# Mutating a nanobody against a peptidoglycan binding-like domain

The target is a peptidoglycan binding-like domain-containing protein from Nostocales, possibly just one domain of it: MSANVQTSQSLPTLQSGNTGEAVRYLQRILNCLSYGPVATDANFGPQTETAVKNFQSNYPPLAVDGVVGSQTWWQIVRVFADSSFCNNSAK

The starting binder is a nanobody of 116 residues: QVQLVESGGGLVQPRGSLRLSCAASGFTSSFFNVSWYRQAPGKEREMVSTIFNLKDETNYSDSVKGRFTISRDNAKNTVYLHMNSLKPEDTAVYYCNARYNYGNPWGQGTQVTVSS

Backbone model:
Amino acid sequence: MSANVQTSQSLPTLQSGNTGEAVRYLQRILNCLSYGPVATDANFGPQTETAVKNFQSNYPPLAVDGVVGSQTWWQIVRVFADSSFCNNSAK
Amino acid sequence: QVQLVESGGGLVQPRGSLRLSCAASGFTSSFFNVSWYRQAPGKEREMVSTIFNLKDETNYSDSVKGRFTISRDNAKNTVYLHMNSLKPEDTAVYYCNARYNYGNPWGQGTQVTVSS
């Protein structure tokens, strides 16, 4: 039980067919990281799955399976944190 | 090191067509994604379309789906945005952007103006 107290850092596993605000959050991050355009509709559909698989393929050793588990989430959060908070630095 | 140069913008009548080009220099094989963005006066920059490295899969915003097509020519190190059925609402500066291991370069932009 205590080994899982890190639940405050655990994010839900998301995949095709899932819905909800965690999906919308993922979609916003994917857009911000240039893996969009993905509708931010809280429905994990084909556009979202395409974006996730492409993210995974760019960050070995992630499995390229379209499933956002803990390893994929941690990589997304790391890239998001390092990306000048997803601002457009083209200016 | 990596530079992106957009071209192909111009003035076009409604329902017309244009092809934008995004040519990359500095290397040939490391891009993860290439995206087109646009920014109209007084609006936030918005993503229009992306072509991905994995199988050249593509995503489009709802506002351009069915009218715009993104494609890649690896021999020329160039990504295209084919724009058809243009509307005044498509008037904007169009930018290409790439994601790769060591950077996220932007081009300088190319103006597209759809007259009424």
């Amino acid at each position: 039980m205590s080994a899982n107290v890190q639940t405050s850092q655990s994010l839900p596993t998301l995949q095709s067919g899932n819905t909800g605000e965690a999906v919308r959050y993922l979609q916003r991050i994917l857009n911000c990281l240039s893996y969009g355009p993905v509708a931010t509709d809280a429905n994990f559909g084909p556009q979202t799955e395409t974006a996730v698989k492409n993210f995974q393929s760019n960050y070995p050793p992630l499995a390229v399976d379209g499933v956002v588990g803990s390893q994929t989430w941690w990589q997304i959060v790391r890239v998001f944190a390092d990306s000048s908070f997803c601002n457009n630095s083209a200016k | 090191q990596v530079q992106l140069v957009e071209s192909g913008g111009g003035l076009v009548q409604p329902r017309g067509s244009l092809r934008l080009s995004c040519a990359a220099s500095g290397f040939t094989s490391s891009f993860f994604n290439v995206s087109w963005y646009r920014q109209a006066p007084g609006k936030e920059r918005e993503m229009v379309s992306t072509i991905f490295n994995l199988k050249d899969e593509t995503n489009y915003s709802d506002s351009v789906k069915g009218r715009f097509t993104i494609s890649r020519d690896n021999a020329k190190n160039t990504v295209y945005l084919h724009m058809n059925s243009l509307k005044p609402e498509d008037t904007a500066v169009y930018y290409c952007n790439a994601r790769y291991n060591y950077g996220n370069p932007w081009g300088q932009g190319t103006q597209v103006t759809v007259s009424s």

The site centres on the target's loop from S34 to V38 and its helical stretch from Q47 to N58, with C32, L33 and F85 to one side. The nanobody meets it with its binding loops, the CDRs, and some framework residues. Numbering runs sequentially along each chain and follows no antibody scheme.

All structures and outcomes here come from computation, and none from experiment. Each mutant is built on the best design so far, the incumbent, and compared with it.

## R99L

The binder's R99, in CDR3, only grazes target L33. Can leucine take its place?

Predicted affinity falls sharply, and the mutant has no reliable pose. So light a contact does not explain the loss, though arginine's reach or charge may matter.

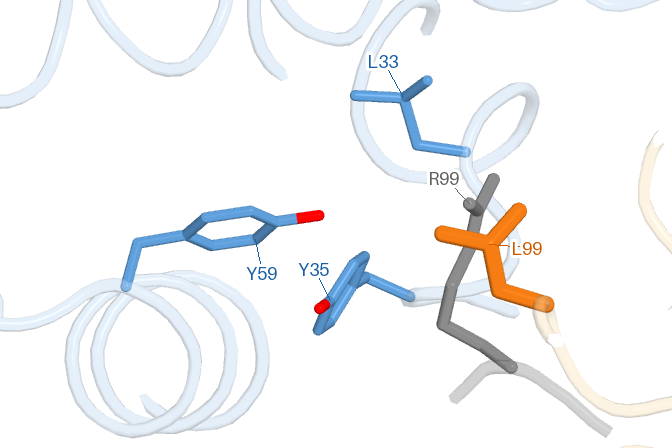
R99L overlaid on the earlier pose, with the old side chain gray, the new one orange and target L33, Y35 and Y59 blue. Dashes in these pictures mark polar contacts in a single prediction; some don't hold up in repeat predictions, and the text doesn't count them.

## F52S, L54F and N59P

In the binder's CDR2, F52 rests on target Y35, T50 and N54. Binder L54 lies against target N54 and S57, hydrogen-bonding to N54 through its backbone. Binder N59 touches target P37 and Q47 and bonds to the Q47 backbone. What happens when all three change?

The mutant is a far poorer predicted binder, with no dependable placement. Serine removes a ring, phenylalanine adds bulk and proline constrains the backbone; any could be responsible.

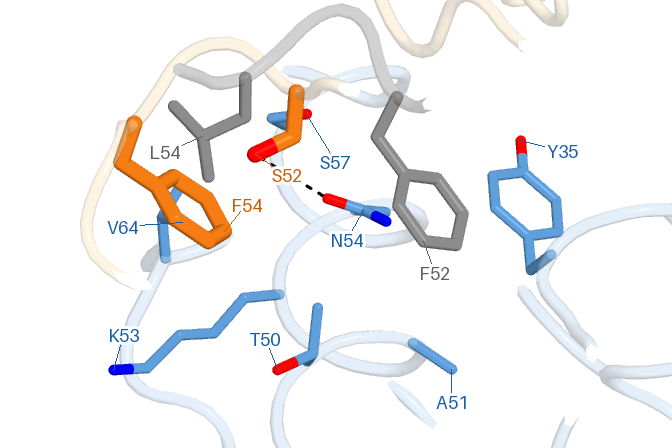
L54F and F52S with target Y35, T50, K53, N54 and S57.

## F52M

Can methionine alone stand in for the binder's F52 against target Y35, T50 and N54?

The modelled interaction gets much weaker, and the docking becomes uncertain. Methionine is hydrophobic but flexible, so the site probably needs a flat, rigid ring as well as a nonpolar surface.

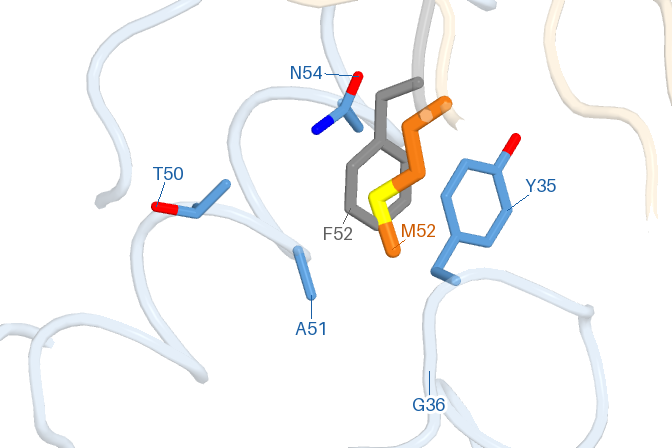
F52M with target Y35, T50 and N54.

## T50Q

The binder's T50, in CDR2, hydrogen-bonds to the backbone of target G36. Does glutamine serve the same purpose?

The swap is expected to reduce affinity greatly, and no convincing complex forms. Glutamine can make hydrogen bonds too, but it is likely too long for a spot so near the target's main chain.

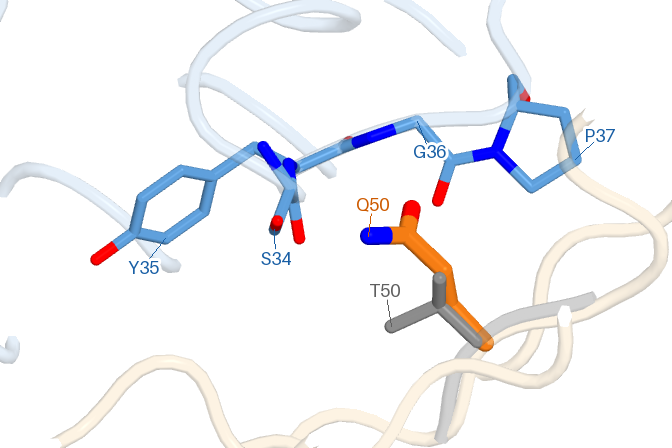
T50Q overlaid on the earlier pose, by target S34, Y35, G36 and P37.

## N97L

At the base of CDR3, the binder's N97 hydrogen-bonds to target S34. How does the similarly sized leucine fare?

It is expected to hurt badly, leaving the binding mode unresolved. Leucine cannot make that bond, and may also sit poorly beside a polar serine.

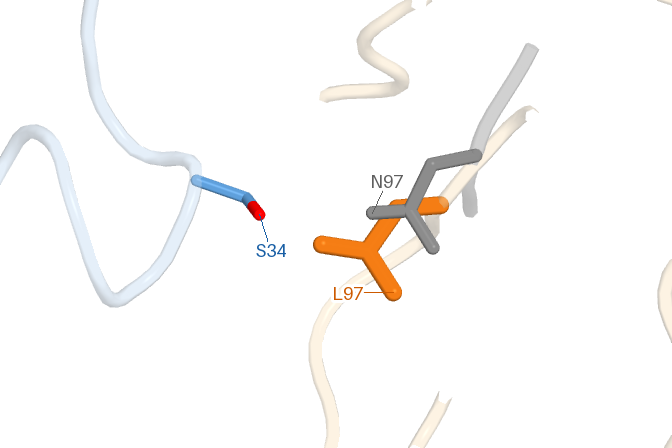
N97L next to target S34.

## S35I

The binder's S35, in CDR1, just brushes target S34. What does isoleucine do here?

Predicted affinity drops steeply, and the nanobody finds no settled position. A branched side chain may crowd the target's loop or disturb the nanobody's own packing.

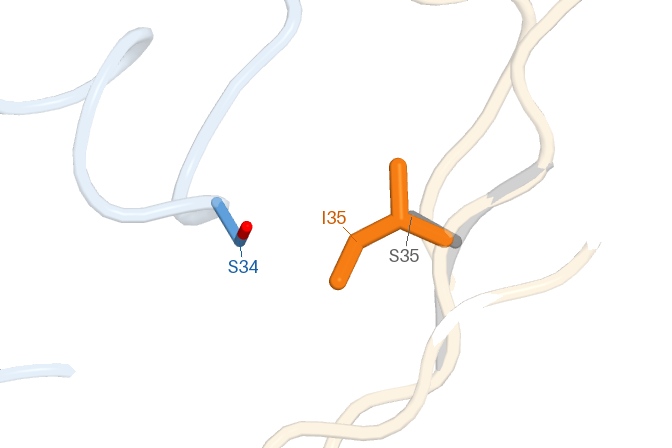
S35I overlaid on the earlier pose, near target S34.

## N33S, N53W and N59W

The binder's N33 bonds to the backbone of target S34 and leans on target Y35. Its N53 hardly meets target N54, while its N59 holds target P37 and Q47. What comes of a serine and two tryptophans?

The result is a much poorer predicted binder whose pose is uncertain. Lost hydrogen bonds and added bulk are both plausible causes, and this mutant cannot separate them.

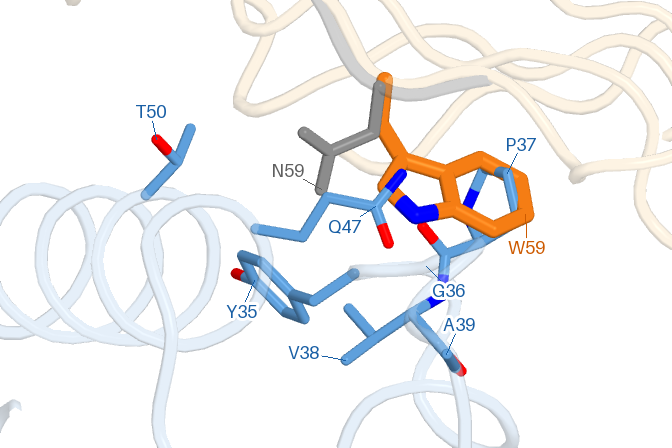
N59W overlaid on the earlier pose, with target P37, Q47 and T50.

## F32Q

The binder's F32, in CDR1, sits against target N58. How does a polar amide compare with the ring?

Predicted affinity rises, and F32Q joins the incumbent. The glutamine keeps the contact with target N58 and adds a hydrogen bond to target Y35, so an amide seems to suit this polar edge. Meanwhile binder N97 loses its bond to target S34, which suggests that N97L costs more than that bond alone.

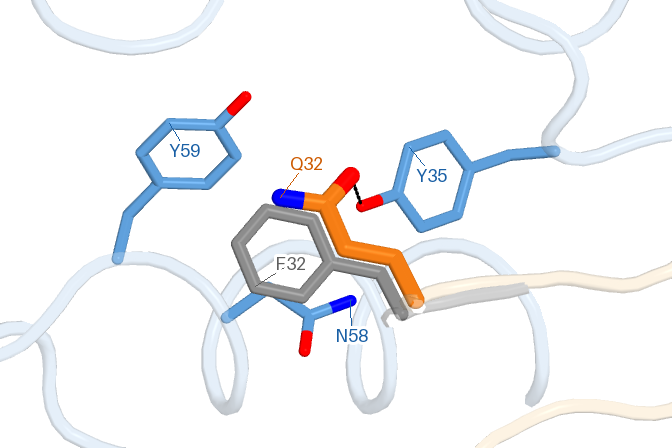
F32Q with target Y35, N58 and Y59.

## E57T

In CDR2, the binder's E57 lies on target T50 and hydrogen-bonds to target N54. Can a shorter, neutral threonine do that job?

The modelled interaction gets far weaker, so glutamate stays. The threonine makes no lasting contact with the target, apparently falling short of N54 in this design.

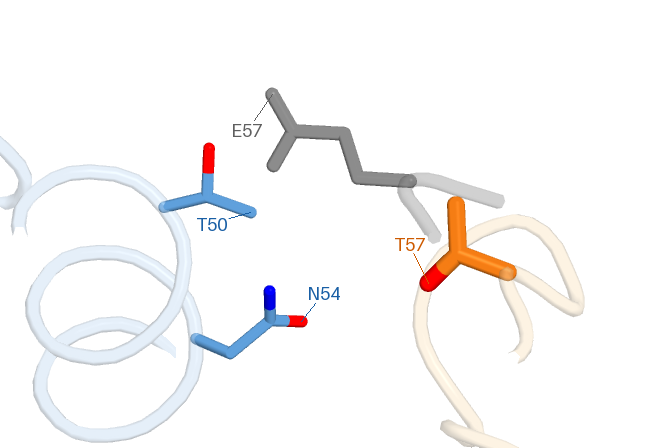
E57T with target T50 and N54.

## F52N

What if asparagine replaces the binder's F52, which covers target Y35, T50 and N54?

This is expected to hurt a great deal, and no trustworthy pose emerges. Although the neighbours have polar groups, a small amide probably cannot fill the space between them.

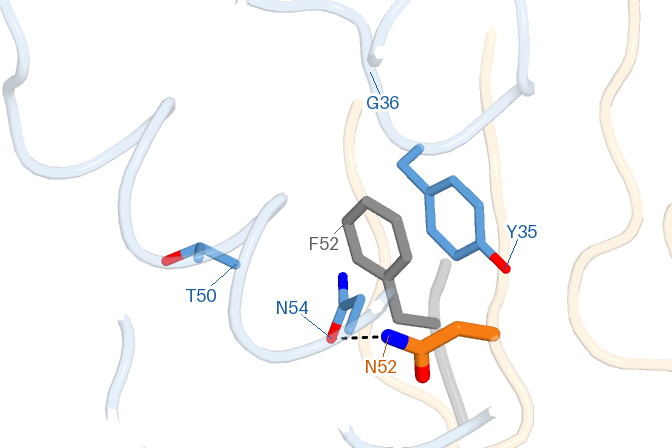
F52N with target Y35, G36, T50 and N54.

## N101G, Y102N and N104R

In the binder's CDR3, N101 and Y102 have no consistent target contact, and N104 only skims target S34. What does changing them together do?

The mutant is a better predicted binder, and all three mutations carry forward. Binder G101 and N102 still make no stable contact, but R104 hydrogen-bonds to the backbone of target C32. Binder N33 and R99 gain bonds to target S34, while binder Q32 loses its bond to target Y35.

Arginine's reach is an appealing explanation, but the glycine and asparagine could be reshaping the loop, so no single mutation earns the credit.

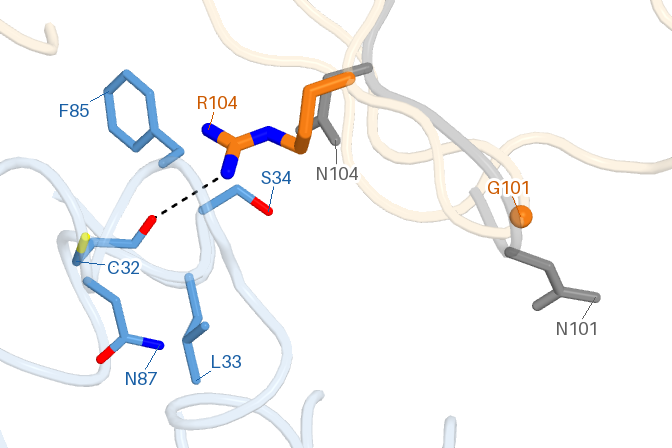
N104R and N101G with target C32, L33, S34 and F85.

## Q32F

The binder's Q32 now just rests on target N58. What happens if phenylalanine returns?

The reversal is expected to reduce affinity, so glutamine remains. The ring finds no regular contact, and neighbouring binder N33 loses its hydrogen bonds to target S34. Glutamine thus leads even without its bond to target Y35, perhaps by helping CDR1 sit properly.

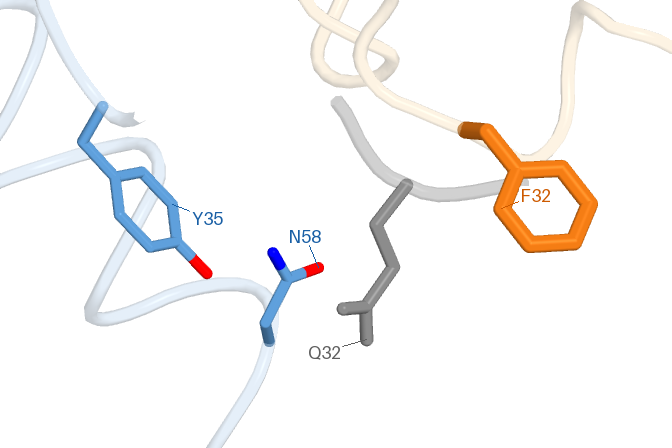
Q32F with target Y35 and N58.

## F52A

With the new CDR3 in place, the binder's F52 still contacts target Y35, T50 and N54. Can it be trimmed to alanine?

Predicted affinity plunges, and the complex cannot be placed with confidence. Removing the ring presumably leaves a gap between the target's loop and helix.

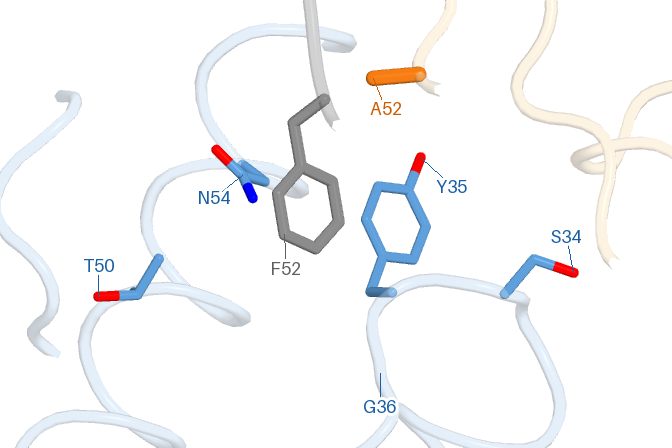
F52A with target Y35, G36, T50 and N54.

## Q32H, L54Y and R99F

Binder Q32 touches target N58, and binder L54 lines target K53, N54 and S57, with its backbone bond to N54. Binder R99 now bonds to target S34 and the L33 backbone and lies against Y35. How do aromatic rings fare at all three positions?

The modelled interaction is much weaker, with no well-defined pose. Phenylalanine cannot make arginine's side-chain hydrogen bonds, but the other rings may share the blame.

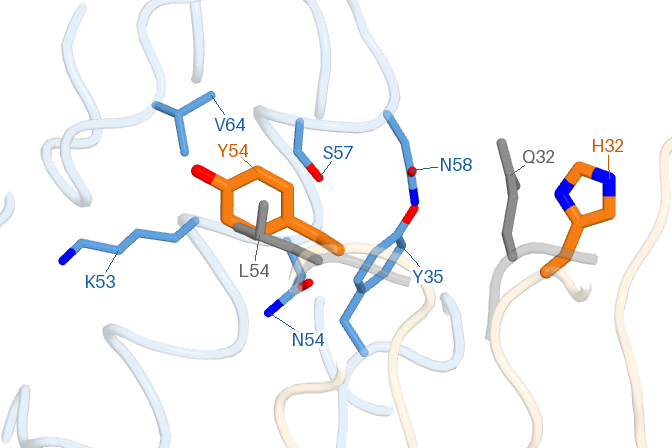
L54Y and Q32H overlaid on the earlier pose, with target Y35, K53, N54, S57 and N58.

## T58F

The binder's T58, in CDR2, makes only glancing contact with target T50. Does a larger side chain change anything?

The mutant is a poorer predicted binder and is set aside. Phenylalanine touches target T50 just as faintly, so the contacts do not account for the decline.

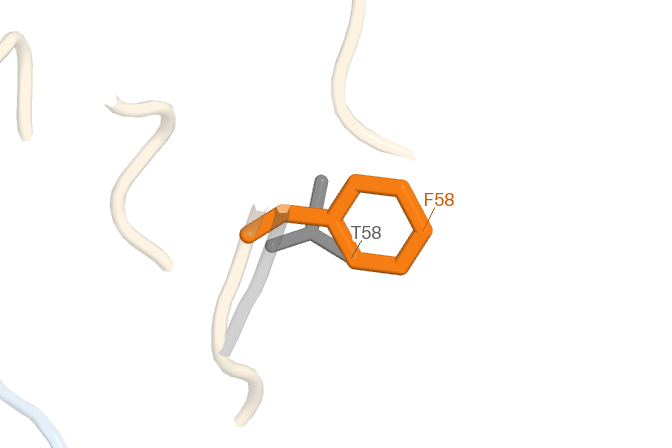
T58F, with no target residue close enough to be drawn.

## E57T on the current incumbent

Binder E57 still lies on target T50 and bonds to target N54. How does threonine fare now that CDR3 has changed?

This time it is expected to enhance affinity, and E57T enters the incumbent. Binder T57 hydrogen-bonds to target N54, although it gives up the contact with target T50 and binder L54 no longer packs against N54.

The two E57T mutants differ only by the three CDR3 mutations. Those may seat the nanobody so that a short side chain can reach, though the contacts do not show how.

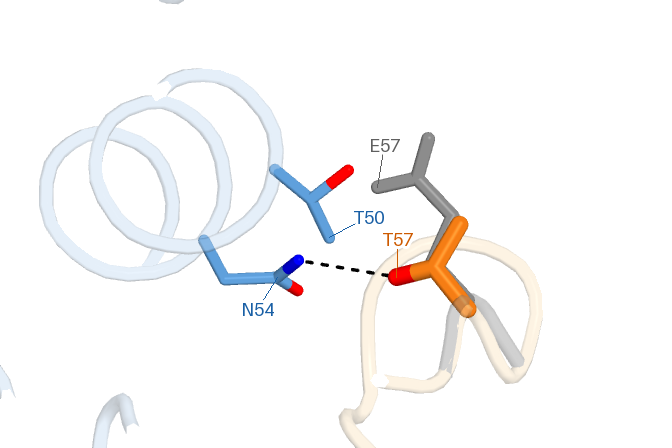
E57T with target T50 and N54.

## F52N, R99L and G103K

Binder F52 sits on target Y35, T50 and N54, binder R99 bonds to the backbone of target L33, and binder G103 has no persistent contact. What does this combination do?

Predicted affinity falls a long way, and the pose is unreliable. F52N and R99L were each very costly in earlier designs, so little can be inferred about the lysine.

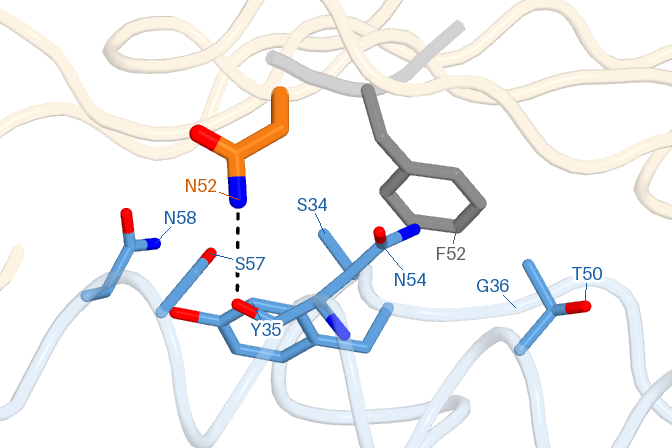
F52N with target Y35, T50 and N54.

## F52N on the current incumbent

Does asparagine alone behave differently now, replacing the binder's F52 against target Y35, T50 and N54?

Again the mutant is a far poorer predicted binder, lacking a credible pose. Unlike the preference at binder position 57, the apparent need for this ring persists as the design changes.

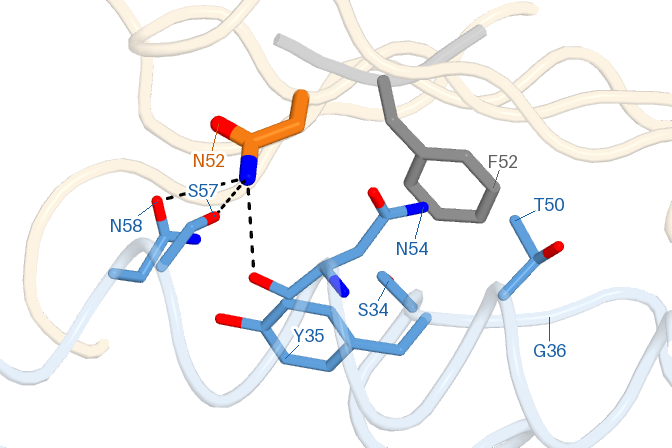
F52N with target S34, Y35, G36, T50 and N54.

## N33W

The binder's N33 nestles against target S34 and Y35 and bonds to the S34 backbone. What does tryptophan make of this spot?

It is expected to reduce affinity severely and is not kept. The ring still touches target S34 and Y35, but the hydrogen bond disappears. Binder R99 also loses its bond to target L33, and binder W106 leaves target F85.

On the other side, binder L54 regains its packing on target N54, and binder N59 bonds to the backbone of target P37. The bulky ring may tip the nanobody toward CDR2 at the expense of CDR3.

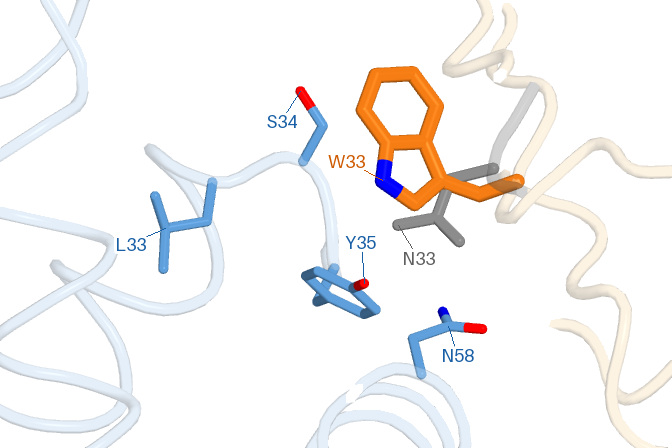
N33W with target L33, S34, Y35 and N58.

## The resulting design

The best design carries F32Q, N101G, Y102N, N104R and E57T: QVQLVESGGGLVQPRGSLRLSCAASGFTSSFQNVSWYRQAPGKEREMVSTIFNLKDTTNYSDSVKGRFTISRDNAKNTVYLHMNSLKPEDTAVYYCNARYGNGRPWGQGTQVTVSS

It is a far better predicted binder than the start, and its interface is modelled with confidence.

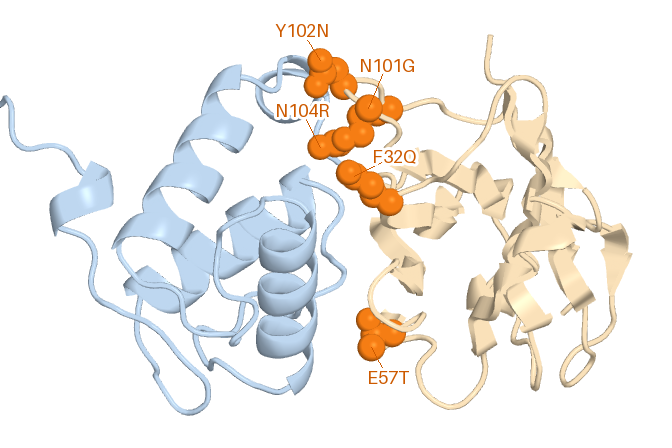
The whole final complex, with the target pale blue, the binder pale orange and side chains that differ from the start as orange spheres.

## What this target wants

The predictions favor phenylalanine at binder position 52, bridging target Y35, T50 and N54. Methionine, asparagine and alanine are each expected to weaken binding greatly.

Along the target's S34 to G36 stretch, they favor compact polar side chains: binder N33 and T50 bonding to the target backbone, with S35 and N97 left in place. Bulkier or greasier replacements here are the ones to avoid.

At the edges, the models prefer glutamine to phenylalanine at binder position 32, beside target N58, and arginine to leucine at 99, by the target L33 backbone. Threonine at binder 57 suits target N54, but only alongside the CDR3 set of G101, N102 and R104. A ring at binder 58 is disfavored.

Other contacts complete the modelled interface without having been tested individually. Binder L54 lies on target K53 and S57; binder M47, N59 and S61 surround target P37; binder N59 and Y60 bond to target Q47; and binder R104 and W106 rest on target F85. Overall, the predictions favor one well-placed aromatic ring at the centre, with polar side chains of the right length around it.